The target was a DNA-binding transcriptional regulator of the HxlR family from Methanococcus maripaludis.

Target sequence: MLINLLSKKHVKEIMTFLNESGEVHYSMIQKSLKINKGTLSSLLLLLIENEIVEKRKDETDGDEGLIKTFYYLTEYGKDVMGLFELEKALENRDNK

Its site combined a hydrophobic helical patch (Leu44, Leu45, Ile48) with a more polar stretch running from His25 to Ser41. Beside these lay strands bearing Lys55, Lys57, Thr69 and Tyr71, and a loop containing Asp63, Glu64, Leu66 and Ile67.

The starting design was a helical minibinder of 87 residues: DEEEEELSDEELEELIEEMEDDLGNLYIEIMEENFEEVAKKLSDKRLRKYLKAARKIKRYYEKKGDEDAKFMEDLVKKLEEIEKEKQ

Helix 1 of the binder made most of the contacts, while helices 3 and 4 reached the target's loop and the region around Lys37. Every structure and binding outcome described here came from a prediction model, and none was measured. Each design was made from, and compared with, the best one so far, called the template. Substitutions always refer to the binder.

## Design 1: D68N

With D68N, in helix 4, predicted affinity fell. Asp68 had formed a salt bridge with target Lys37 and a hydrogen bond to its backbone. Asparagine, similar in shape but neutral, kept the backbone bond and lost the salt bridge, suggesting that negative charge was useful beside this lysine.

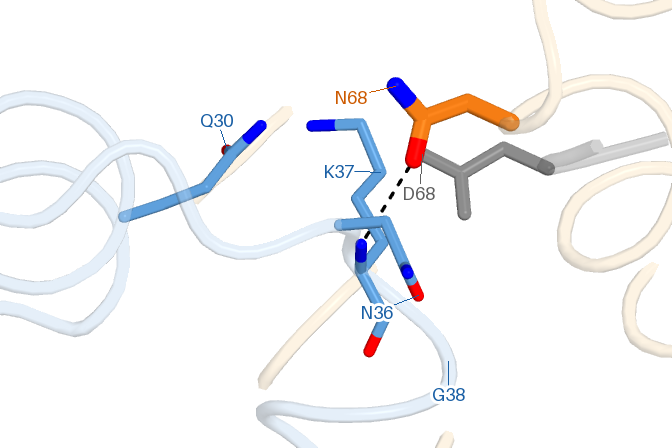
D68N near target Gln30, Asn36, Lys37 and Gly38, with the old side chain in gray, the new one in orange and target residues in blue. Only one of the repeated predictions is pictured each time, with dashes for its possible hydrogen bonds; only those that persist from model to model count as bonds in the text.

## Design 2: L26F

The helix 1 substitution L26F was expected to reduce affinity. Leu26 had rested against target Leu66, whereas phenylalanine found no steady partner. Nearby, binder Glu29 lost its contacts with target Lys55 and Leu66. The larger, more rigid ring may have fitted poorly beside the loop.

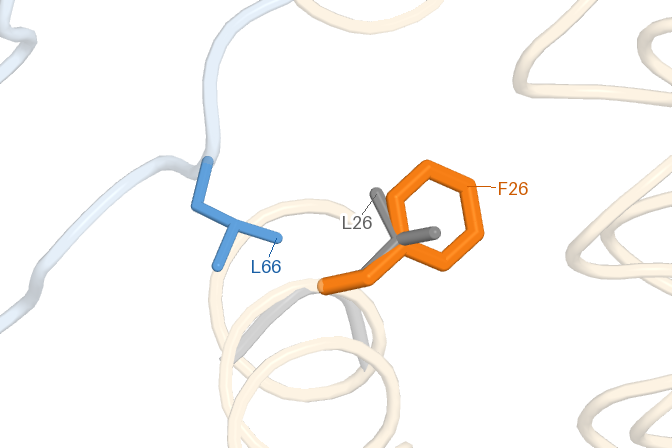
L26F beside target Leu66.

## Design 3: Y27H and I28V

Together, Y27H and I28V came out behind in the prediction. Histidine preserved the contact with target Ser41 and added a hydrogen bond to it. Valine, one carbon smaller than isoleucine, still reached target Tyr26 and Ser41 but no longer Leu44 or Tyr71. Thinner hydrophobic packing was a plausible cause, although either substitution could have been responsible.

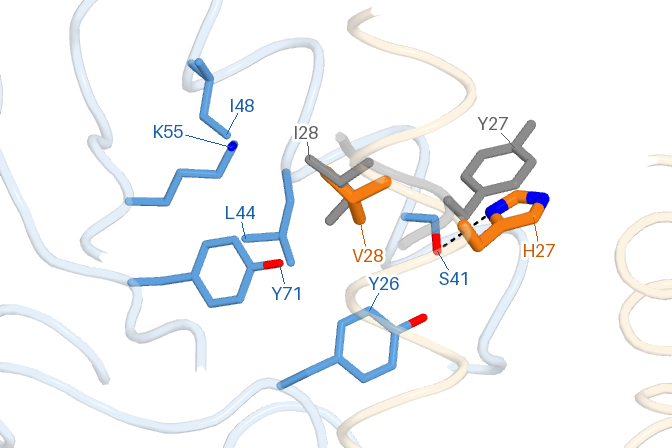
Y27H and I28V with target Tyr26, Ser41, Leu44, Ile48, Lys55 and Tyr71.

## Design 4: D21Q and N25L

Predicted affinity fell sharply with D21Q and N25L, and the model could not place the binder reliably. In the template, Asp21 had hydrogen-bonded to the backbone of target Tyr26 and Ser27 and to the Ser27 side chain, while Asn25 had bonded to target Tyr71. Glutamine removed a charge well suited to backbone NH groups, and leucine's side chain could make no hydrogen bond. Either change might have loosened helix 1.

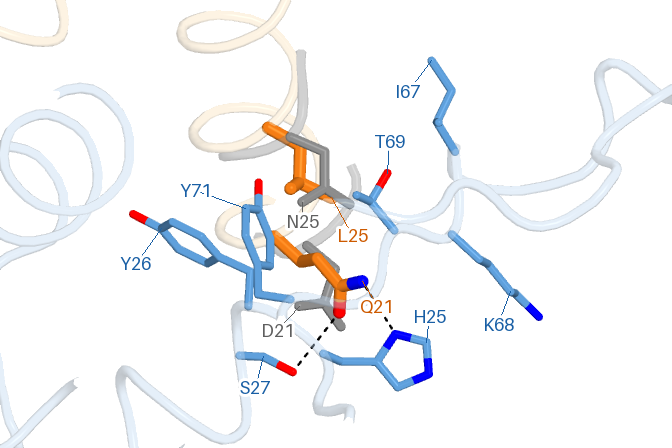
D21Q and N25L with target His25, Tyr26, Ser27, Ile67, Lys68, Thr69 and Tyr71.

## Design 5: D21Q, M31G and E32D

The combination of D21Q, M31G and E32D was predicted to be very harmful. Gln21 lacked aspartate's hydrogen bonds and only grazed target Ile67. Glycine gave up most of Met31's contact with target Leu45, and Asp32 lost the salt bridge that Glu32 had made with target Lys55. Glycine also tends to destabilize helices, so several explanations were possible.

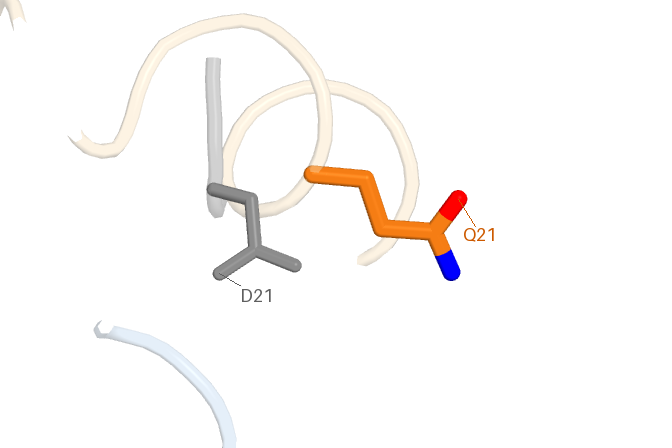
D21Q, with the old binder laid onto the new pose and no target residue close enough to be drawn.

## Design 6: D22P and E32L

Pairing D22P with E32L was expected to enhance affinity, and this design became the template. Leu32 traded a salt bridge with target Lys55 for packing against Leu45, Ile48 and that same lysine. Binder Ile28 shifted its contacts toward target Leu45 and away from Tyr26, Leu44 and Tyr71. Pro22 only brushed target Ile67, which Asp22 had contacted more fully. Covering the hydrophobic patch seemed the likelier source of the gain, though the substitutions were not tested separately.

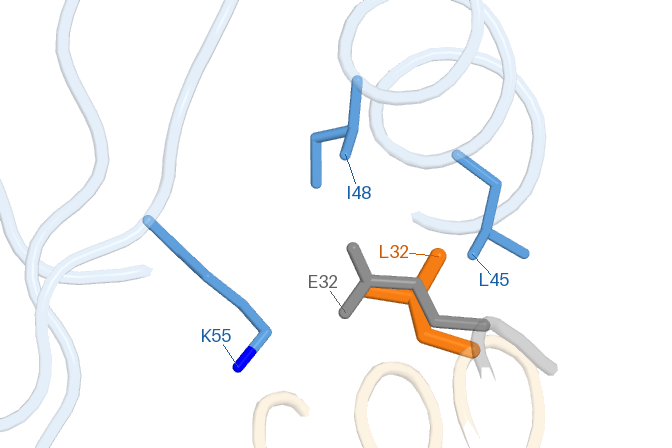
E32L with target Leu45, Ile48 and Lys55.

## Design 7: L26F, S43P and F71Q

L26F, S43P and F71Q came out far behind in the prediction. Position 26 had no steady contact before or after, and proline removed a binder loop contact with target Glu64. In helix 4, Phe71 had lain against target Lys37 and Gly38. Glutamine hydrogen-bonded to the Gly38 backbone and Ser41 but left Lys37. A flat ring may have covered this surface better, although L26F had already been unfavorable alone.

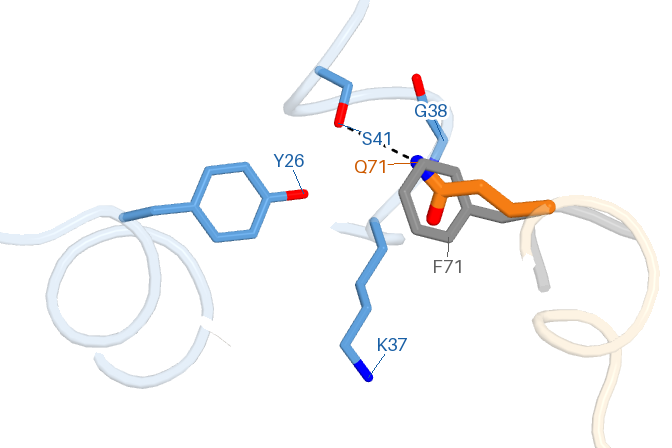
F71Q with target Tyr26, Lys37, Gly38 and Ser41.

## Design 8: D21E and D68E

Lengthening two aspartates, through D21E and D68E, was predicted to be harmless but no improvement, so the template stayed. Glu21 retained the hydrogen bonds to target Tyr26 and Ser27 and added one to the Thr69 backbone. Glu68 bonded to the backbone of target Lys37 and Gly38, though without the salt bridge. Set against the earlier amides, this suggested that charge mattered more than exact length at both positions.

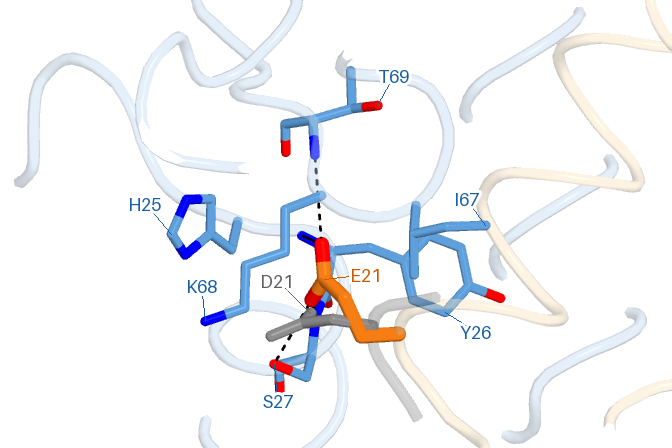
D21E with target His25, Tyr26, Ser27, Ile67, Lys68 and Thr69.

## Design 9: E20K and I28F

E20K with I28F was expected to reduce affinity greatly, and no reliable binding arrangement emerged. Glu20 had formed a salt bridge with target Lys37, which a lysine would tend to repel. Ile28 had sat against target Ser41, Leu45 and Lys55, where phenylalanine may have been too bulky. Both explanations remained inferences.

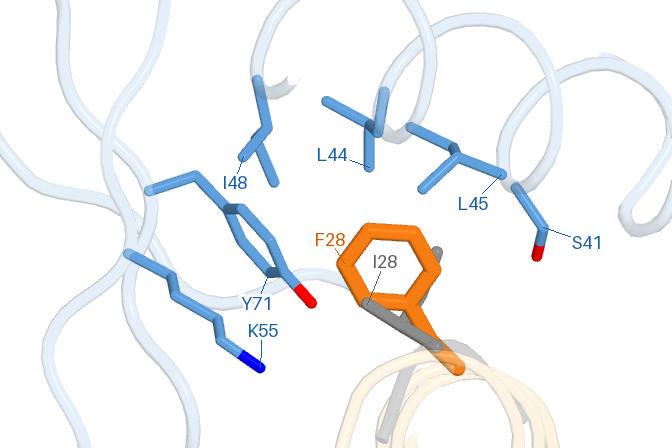
I28F with target Ser41, Leu44, Leu45, Ile48, Lys55 and Tyr71.

## Design 10: R46Y

R46Y, in helix 3, left predicted affinity about the same and was not kept. Arg46 had made a salt bridge and a backbone hydrogen bond with target Glu64, whereas tyrosine simply leaned against it. Those polar contacts apparently contributed little, as is common where water competes for charged groups.

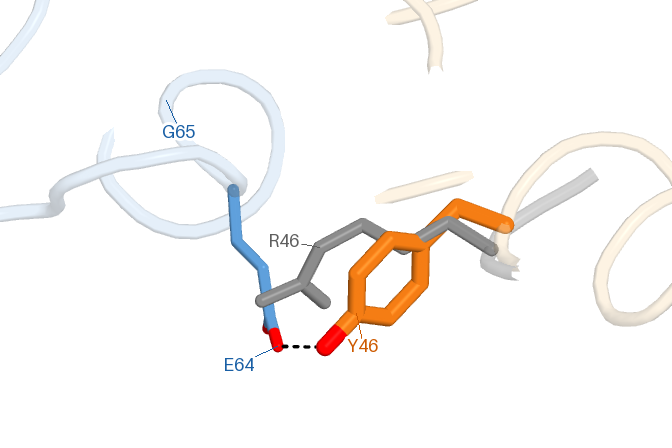
R46Y with target Glu64 and Gly65.

## Design 11: E29D

Predicted affinity rose with E29D, which was carried forward. Glu29 had bridged to target Lys55 and Lys57, while the shorter aspartate reached only Lys55. Elsewhere, binder Pro22, Arg46 and Tyr61 gained contacts with target Ile67, Asp63 and Lys37, respectively. The binder may have settled more snugly, but the contacts at position 29 did not explain the gain.

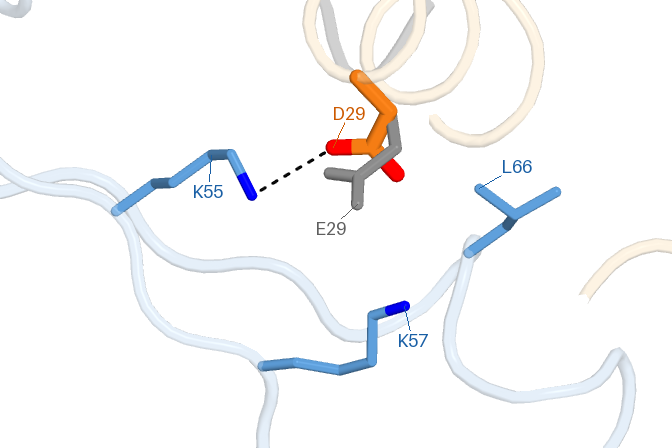
E29D with target Lys55, Lys57 and Leu66.

## Design 12: Y61I

Y61I, in helix 3, was predicted to be harmful. Tyr61 had lain against target Lys37 and hydrogen-bonded to it, and isoleucine, shorter and without a hydroxyl, did neither. Binder Asp68 picked up a salt bridge with that lysine, but binder Ile28 lost contact with target Leu45 and Lys55. The cost may therefore have extended beyond position 61.

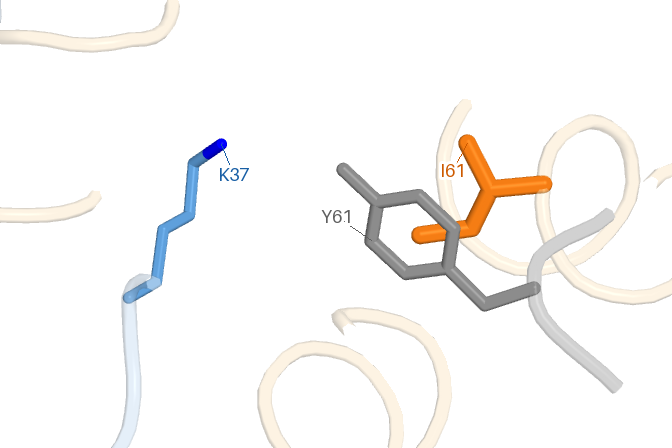
Y61I beside target Lys37.

## Design 13: E6D, N25D and K49R

E6D, N25D and K49R came out level with the template in the prediction and were not adopted. Loop position 6 had no steady target contact in either form. Asp25 kept the hydrogen bond to target Tyr71 and exchanged one to the Leu66 backbone for bonds to Thr69. Arg49, in helix 3, reached target Leu66, where lysine had found no partner. These gains may have been offset as binder Glu20 and Tyr61 lost polar contacts with target Lys37.

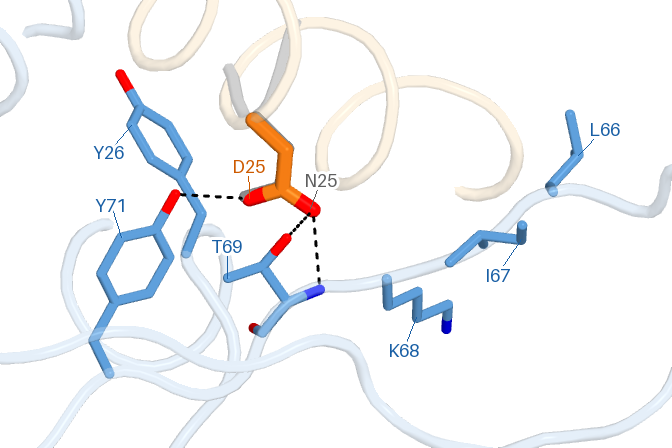
N25D with target Tyr26, Leu66, Ile67, Lys68, Thr69 and Tyr71.

## Design 14: N25D and K49R

N25D and K49R without E6D also left predicted affinity essentially unchanged, and the template stood. Asp25 again bonded to target Thr69 and Tyr71, and Arg49 again met target Leu66. Position 25 thus appeared to accept either small polar side chain, while E6D had made little difference.

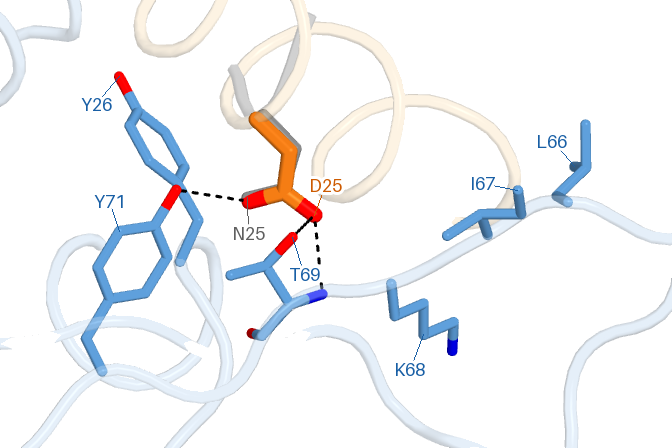
N25D shown among target Tyr26, Leu66, Ile67, Lys68, Thr69 and Tyr71.

## Design 15: K49R

On its own, K49R was predicted to be neutral and was not retained. Neither lysine nor arginine held a steady target contact, so the earlier contact with target Leu66 seemed to depend on the accompanying N25D.

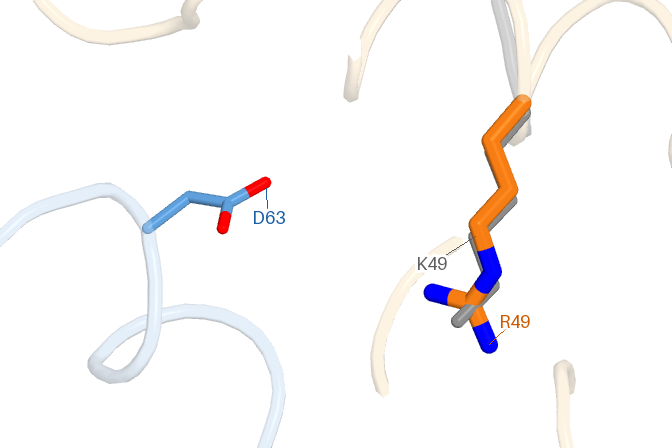
K49R near target Asp63.

## Design 16: D21S, Y27E and R46I

With D21S, Y27E and R46I, predicted affinity fell steeply and the binder's placement became uncertain. The substitutions removed the carboxylate that had bonded to target Tyr26 and Ser27, the ring against target Ser41, and the charge paired with target Asp63 and Glu64. Since Arg46 had already proved replaceable, the helix 1 changes were the stronger suspects.

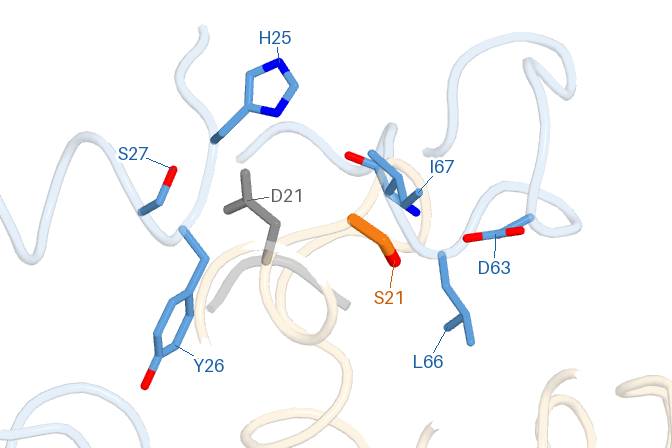
D21S laid onto the earlier design's pose, with target His25, Tyr26, Ser27, Asp63, Leu66 and Ile67.

## Design 17: G24P, R46V and K49R

G24P, R46V and K49R were together predicted to be helpful, giving a new template. Gly24 had only skimmed target Tyr26, whereas the proline ring nestled against Tyr26 and Lys37. Val46 gave up the salt bridges to target Asp63 and Glu64, and Arg49 took over the one to Asp63. Filling the space at position 24 was a plausible contributor. K49R had been neutral alone, but might have mattered once Arg46 was gone.

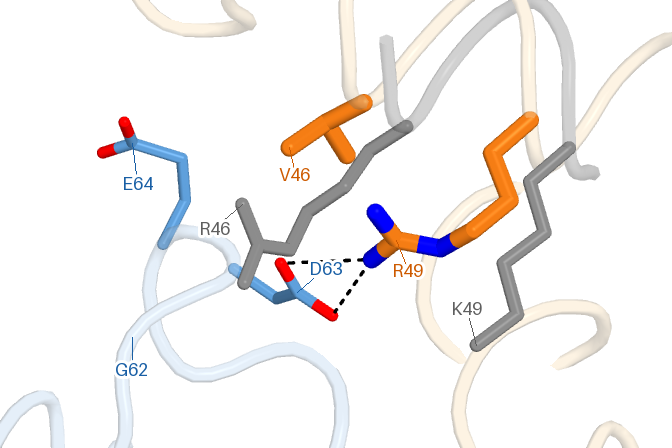
R46V and K49R with target Gly62, Asp63 and Glu64.

## What the target wanted

Design 17 was the best overall, with a confidently modelled interface and a predicted affinity far above the start. It carried D22P, G24P, E29D, E32L, R46V and K49R.

Final sequence: DEEEEELSDEELEELIEEMEDPLPNLYIDIMLENFEEVAKKLSDKVLRRYLKAARKIKRYYEKKGDEDAKFMEDLVKKLEEIEKEKQ

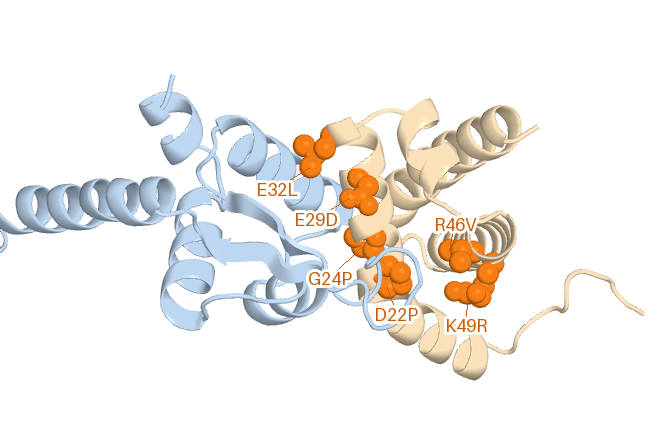
The final complex, with the target in pale blue, the binder in pale orange and side chains that differ from the start as orange spheres.

The predictions favored a binder whose helix 1 joined a polar anchor to hydrophobic packing. The anchor was a carboxylate at position 21 against the backbone of target Tyr26 and Ser27, supported by asparagine or aspartate at 25 near target Thr69 and Tyr71. The packing came from binder Ile28, Met31 and Leu32 around target Leu45, with Pro24 against target Tyr26 and Lys37. Much of this evidence came from combined substitutions.

Around that core, the predictions favored acids facing the target's lysines: Glu20 near Lys31, Asp29 near Lys55 and Lys57, and an acid at 68 near Lys37. They also favored keeping binder Phe71 over target Lys37 and Gly38, and Tyr61, although its contact did not persist in the final model. Position 46 was tolerant, and binder Arg49 could pair with target Asp63 instead.

The clearest substitutions to avoid, each unfavorable alone in the predictions, were D68N, L26F and Y61I. Removing the charge at 21, reversing it at 20, resizing Ile28, replacing Tyr27 or Phe71, and introducing Leu25 or Gly31 also appeared only in designs with lower predicted affinity, though always alongside other changes.